The two chains come first, since every residue number below counts along one of them.

Target, a 6-carboxy-5,6,7,8-tetrahydropterin synthase from Myxococcota: MWEISQETCFAAAHQLRLAPGEGERLHGHNWRVKATVRASRLDDRGFVLDFNDLGRILRELVEPYEHVFLNEIAPYDDVNPSAENIARVVADALAAKIDDARVSVNRVELWENDTCAATYFRS

Starting binder, a 67-residue minibinder: SEKRMRRLMAFIIAYLGPEVDREKTDAEVQEIVDAVKAEHGLDYTPEDVREALQRIKDNGDAFEAGR

The site on the target combines strand residues (Ala11 to His14, His27 to Asn30), a loop from Glu66 to Phe69, and the helix residues Glu72 and Glu84. It offers greasy patches at Leu26 and Phe69, several histidines, and scattered acids. The binder meets it with helix 1, helix 2 and its C-terminal loop. Nobody has made or tested any of these binders; the structures and the binding effects are all computed.

Problem 1. The mutant carries A14Y and H40Y. In the starting design, the current lead, helix 1's Ala14 packs on target Ala12 and His67, while helix 2's His40 side chain hydrogen-bonds to the backbone of His67. What's the effect on binding to the target?

Solution. Negative, and by a large predicted margin. The starting design stays the lead. The model gives no reliable placement for either tyrosine, so the contacts can't divide the blame. One plausible problem is bulk: Tyr14 is far larger than the alanine it replaces.

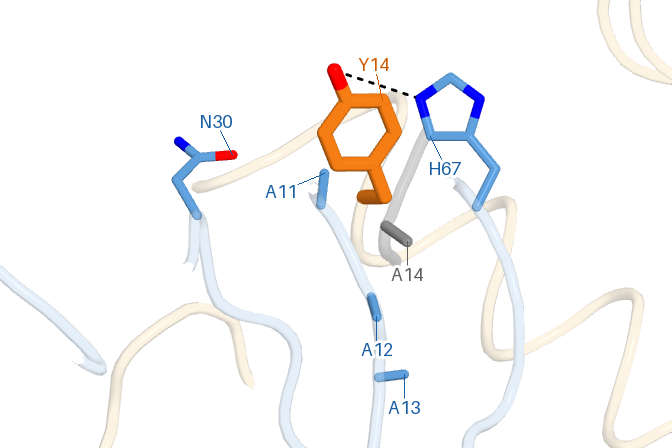
A14Y beside target residues Ala12 and His67, with the old side chain in gray, the new one in orange and the target in blue. In every panel, a dashed line is a polar contact in that particular model; the description keeps to bonds found in a majority of the models.

Problem 2. Two swaps on helix 1, K3L and R6M. In the lead, Lys3 only grazes target Glu72, and Arg6 packs on Phe69. Is this mutant likely to gain or lose affinity for the target?

Solution. Likely to gain affinity, the model predicts, and it becomes the current lead. Leu3 now packs on Phe69, and Met6 covers both Leu26 and Phe69. Greasy side chains probably suit this greasy patch better, though the two swaps aren't separated. The C-terminal loop also shifts, losing some contacts with Leu26 and gaining others with His14 and His27.

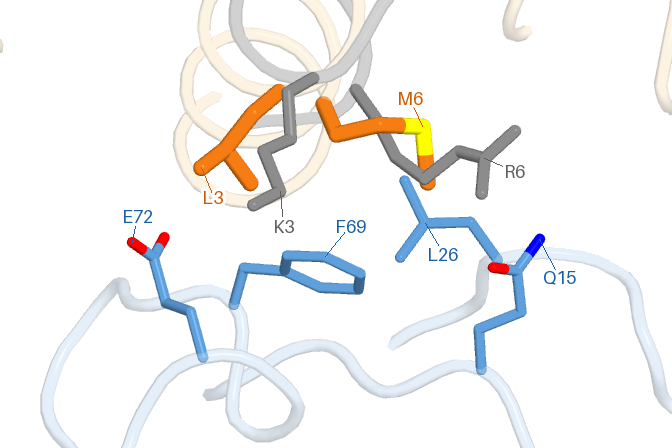
K3L and R6M near target residues Leu26, Phe69 and Glu72.

Problem 3. H40K, on helix 2. His40's side chain hydrogen-bonds to the backbone of target His67. Would this mutant bind the target better or worse than the current lead?

Solution. Better, by prediction, and it takes over as lead. Lys40's side chain hydrogen-bonds to the backbone of Glu66 and packs on His67. A long, positively charged side chain plausibly suits a spot beside an acid.

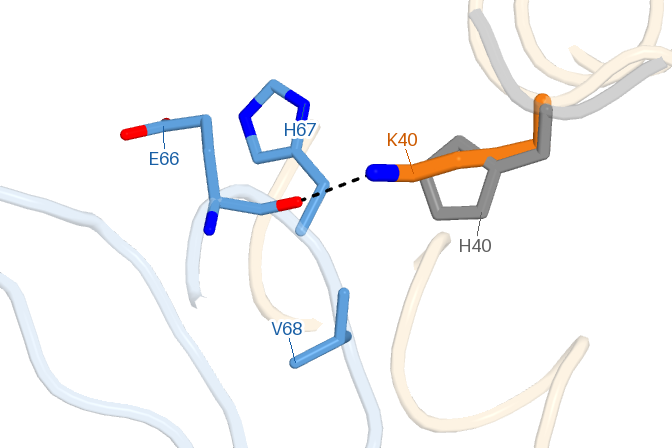
H40K facing target residues Glu66 and His67.

Problem 4. Three swaps in the C-terminal loop: A62P, E64N and A65V. Ala62 shares a backbone-to-backbone hydrogen bond with target Gly28, Glu64 lightly brushes Gly28 and His29, and Ala65 has no lasting contact. Do they strengthen the binding of the binder to the target?

Solution. Yes, binding is predicted to get stronger, and this mutant is the new lead. Pro62 keeps the Gly28 bond. Asn64 pairs with Gly28 through its backbone and with His29 through its side chain, while Val65 only brushes His27. Arg67's backbone also gains bonds to Glu24 and His27. Asn64's polar side chain probably helps, but no single swap can claim the gain.

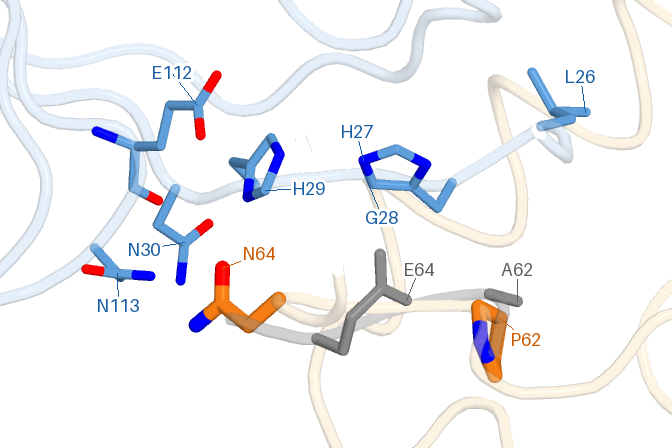
A62P and E64N along target residues Gly28 and His29.

Problem 5. E39R and K40R on helix 2, with V65A in the loop. Glu39 hydrogen-bonds to target His67, Lys40 bonds to the backbone of Glu66 and packs on His67, and Val65 brushes His27. What happens to binding of the target when the binder carries all three?

Solution. Binding probably deteriorates, so the lead stands. Arg39 packs on His67 without the hydrogen bond. Arg40 bonds to the backbone of His67 and packs on Val68, and Ala65's backbone bonds to His27. Losing Glu39's acid opposite a histidine may be part of the cost, but the swaps are not separated.

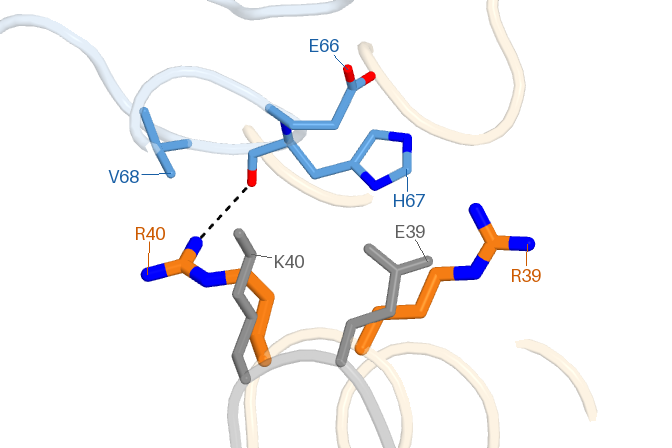
E39R and K40R over target residues Glu66, His67 and Val68.

Problem 6. M6L on helix 1 and N64D in the loop. Met6 packs on target Leu26 and Phe69; Asn64 pairs with the backbone of Gly28 and hydrogen-bonds to His29. Would this mutant hurt the binder's grip on the target?

Solution. Yes, the prediction is weaker binding, and the lead is unchanged. Leu6 keeps Phe69 but drops Leu26. Asp64 loses both bonds and merely skims Arg25 and His27. Nearby, Ile13 and Arg67 each lose a contact with His27. These losses fit the result without showing which swap matters more.

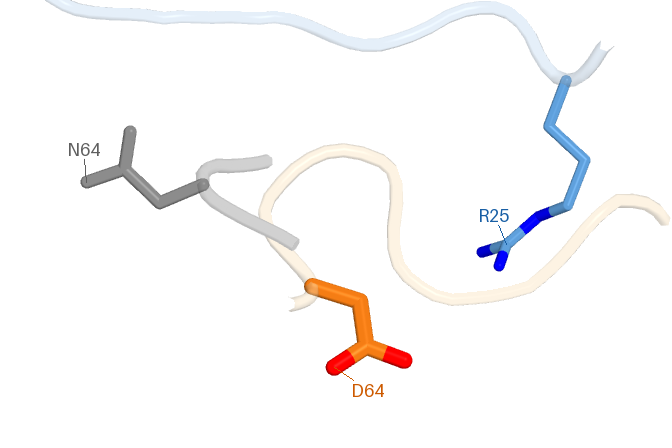
N64D near target residue Arg25, with the old binder laid onto the new pose.

Problem 7. R67N, at the binder's last residue. Arg67's backbone hydrogen-bonds to target His14, Glu24, His27 and His29, and its side chain forms a salt bridge with Glu84. What's the effect on binding?

Solution. Negative, as modelled, and the lead stays. Asn67 keeps no lasting contact with the target. Asn59 picks up contacts with Arg25 and Leu26, apparently too little to compensate. Asparagine has no charge to pair with Glu84, a likely part of the loss.

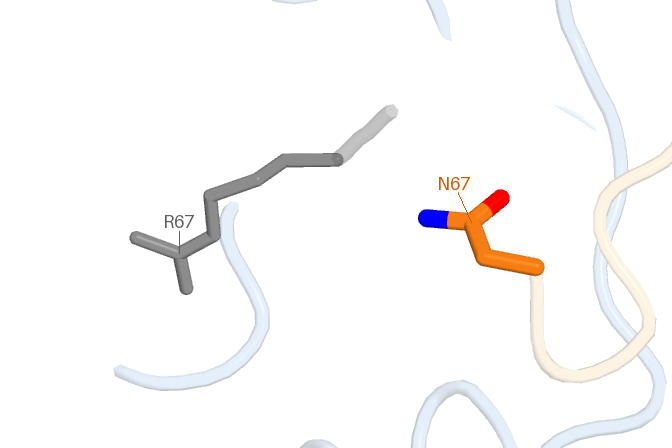
R67N at the end of the binder, with the old binder laid onto the new pose and no target residue close enough to draw.

Problem 8. A10W on helix 1, with P62Y and N64K in the loop. Ala10 packs on target Phe69, Pro62 pairs with the backbone of Gly28, and Asn64 bonds to Gly28 and His29. Is this mutant likely to gain or lose affinity?

Solution. Likely to lose affinity, with a large predicted drop; the lead holds. No dependable pose emerges, so the contacts explain nothing here. Tryptophan's size in place of a small alanine is one possible cause among three swaps.

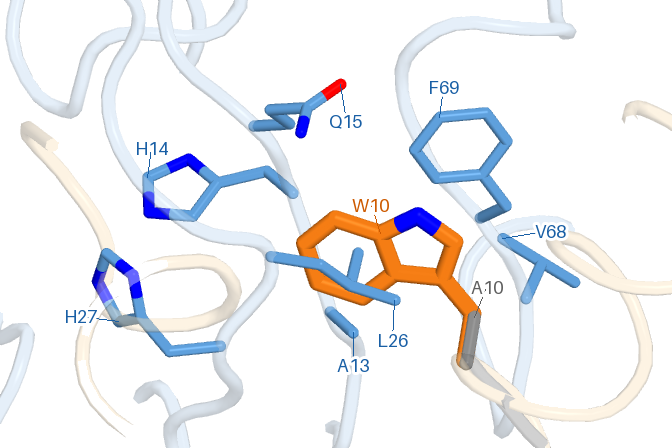
A10W laid onto the earlier design's pose, near target residues Leu26 and Phe69.

Problem 9. G60E and R67N, both in the loop. Gly60 just touches target Arg25; Arg67 has the backbone bonds and the Glu84 salt bridge described above. Would this mutant bind better or worse than the current lead?

Solution. Far worse, by prediction, so the lead remains. Glu60 does form a salt bridge with Arg25, but Asn67 again holds nothing steadily. The new charge pair evidently doesn't make up for losing Arg67. Why the drop is larger than with R67N alone, the contacts don't say.

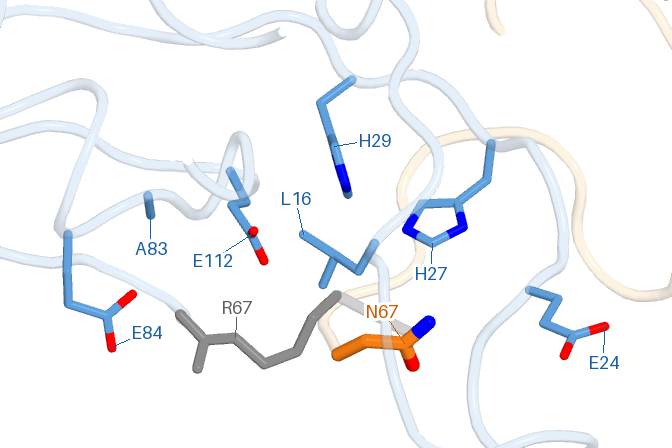
R67N near target residues Glu24, His27, His29 and Glu84.

Problem 10. R7Y, on helix 1. Arg7 packs on target Glu72 and forms a salt bridge with it. Does this swap strengthen the binding of the binder to the target?

Solution. No, binding is predicted to get much weaker, and the lead is kept. Tyr7 packs on Phe69 instead, while Leu3 loses its own contact there. An uncharged tyrosine can't replace the salt bridge to Glu72, which probably matters most.

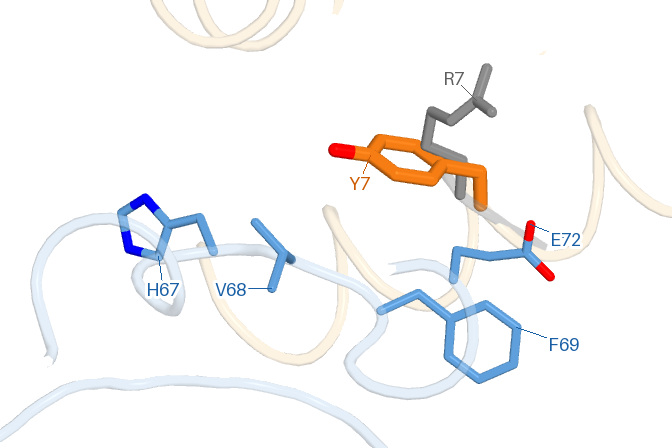
R7Y between target residues Phe69 and Glu72.

Problem 11. E39H on helix 2 and P62Q in the loop. Glu39 hydrogen-bonds to target His67; Pro62 pairs with the backbone of Gly28. What happens to binding of the target when the binder carries both?

Solution. Binding probably deteriorates, and badly; the lead stands. His39 hardly meets His67. Gln62 pairs with the backbones of both Leu26 and Gly28, yet Arg67's backbone loses Glu24 and His27. Losing the acid at 39 is a reasonable suspect, though this pair can't prove it.

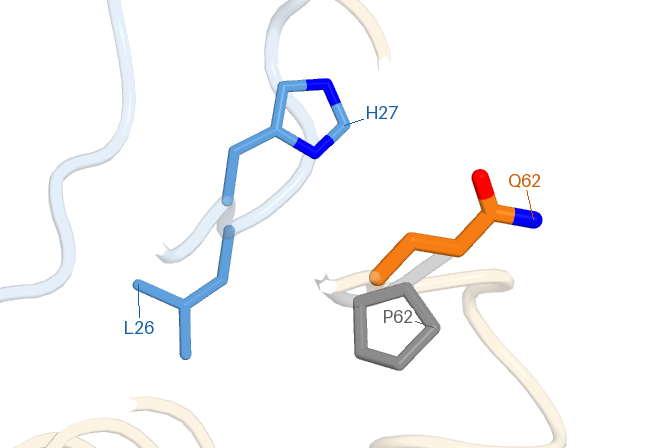
P62Q near target residues Leu26 and His27.

Problem 12. R7M, on helix 1. Arg7 again starts with its packing and salt bridge to target Glu72. Would this mutant hurt the binder's grip?

Solution. Yes, the model expects far weaker binding, and the lead is unchanged. Met7 makes no lasting contact, and Leu3 lets go of Phe69. Methionine has no charge to offer Glu72, which is the likely reason.

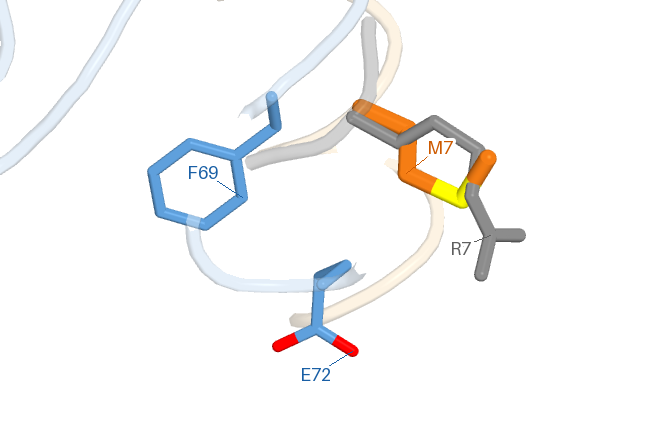
R7M near target residues Phe69 and Glu72.

Problem 13. E39L, on helix 2. Glu39 hydrogen-bonds to target His67. What's the effect on binding?

Solution. Negative, with a large predicted loss, so the lead stays. Leu39 barely reaches His67. A greasy side chain can't make the hydrogen bond, and here the swap stands alone, so the loss belongs to position 39.

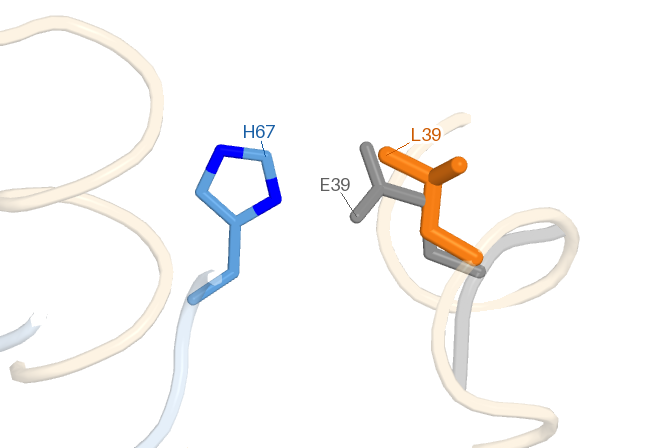
E39L facing target residue His67.

Problem 14. K40Q, on helix 2. Lys40's side chain hydrogen-bonds to the backbone of target Glu66 and packs on His67. Is this mutant likely to gain or lose affinity?

Solution. Likely to lose affinity, by the model's reckoning; the lead holds. Gln40 bonds to the backbone of His67 but gives up Glu66 and the packing. Glutamine is shorter and uncharged, which probably suits this spot less.

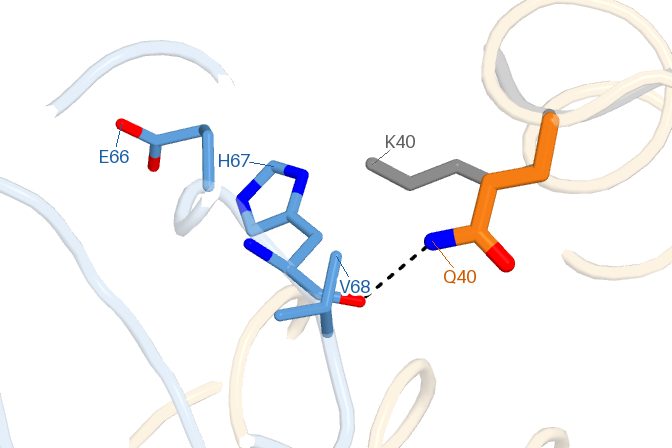
K40Q beside target residues Glu66 and His67.

Problem 15. N64D, V65M and R67I, all in the loop. Asn64 bonds to target Gly28 and His29, Val65 brushes His27, and Arg67 has its backbone bonds and the Glu84 salt bridge. Would this mutant bind better or worse than the current lead?

Solution. Worse, the prediction says, and the lead is retained. Asp64 keeps its bonds to Gly28 and His29 and adds one to Asn113, but Met65 and Ile67 hold nothing steadily. Isoleucine can't pair with Glu84, a likely share of the loss.

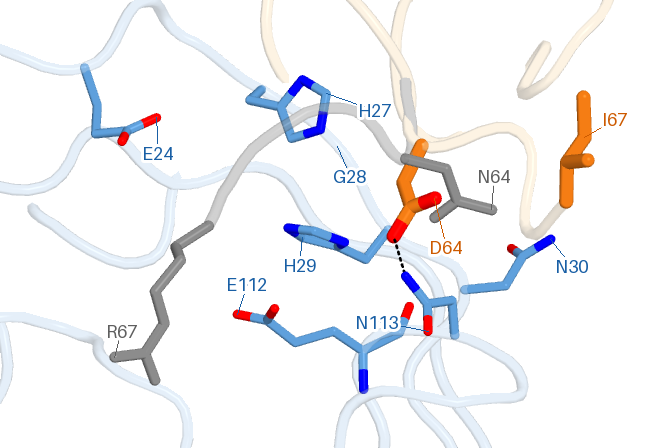
N64D and R67I near target residues Gly28, His29 and Asn113.

Problem 16. E39R and K40E on helix 2, with N59E on helix 3. Glu39 bonds to target His67, Lys40 to the backbone of Glu66, and Asn59's backbone to Arg25. Do these swaps strengthen the binding of the binder to the target?

Solution. No, binding is predicted to get much weaker, and the lead survives. The pose is too uncertain to read contacts from. Reversing both helix 2 charges, with Glu40 now near the acid Glu66, may be to blame, but N59E is mixed in.

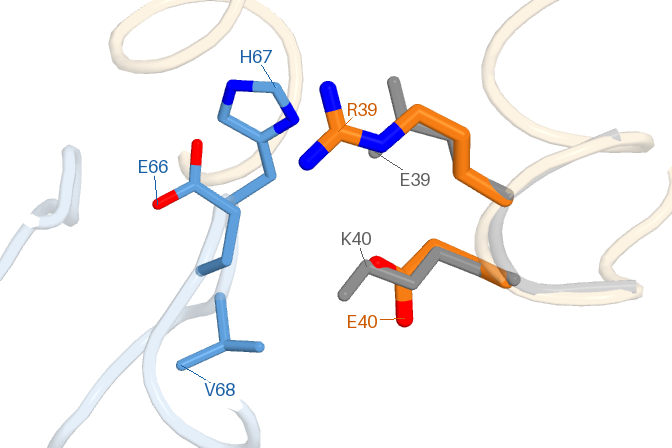
E39R and K40E laid onto the earlier design's pose, near target residues Glu66 and His67.

The best design overall is the mutant from Problem 4, carrying K3L, R6M, H40K, A62P, E64N and A65V. It is predicted to bind far better than the starting design.

Final binder: SELRMMRLMAFIIAYLGPEVDREKTDAEVQEIVDAVKAEKGLDYTPEDVREALQRIKDNGDPFNVGR

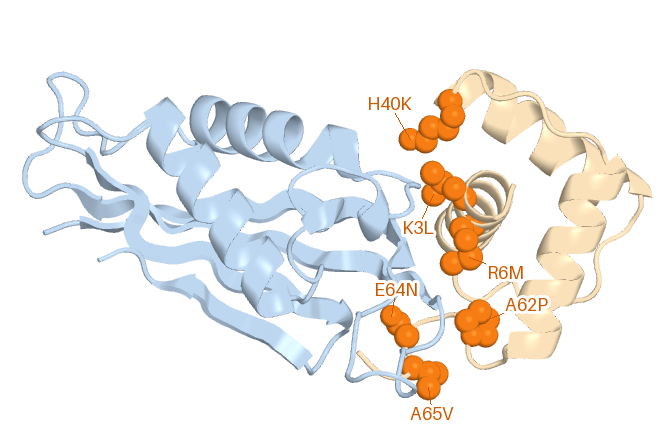
The whole final complex, target in pale blue and binder in pale orange, with the side chains that differ from the start shown as orange spheres.

What does this target want from a binder? On helix 1, the predictions favor greasy side chains at positions 3 and 6, against Leu26 and Phe69, and arginine at 7 for Glu72; both uncharged swaps at 7 cost a great deal. On helix 2, they favor glutamate at 39, facing His67, and lysine at 40, beside Glu66 and His67. In the loop, they favor arginine at 67, for Glu84 and its neighbors. Proline at 62 and asparagine at 64 belong to the best design, but their separate shares are unknown, as is that of valine at 65. Large aromatics at 10 and 14 look risky, though each was tried only alongside other swaps. And a new contact, even a salt bridge like Glu60's, is not by itself a sign of better predicted binding.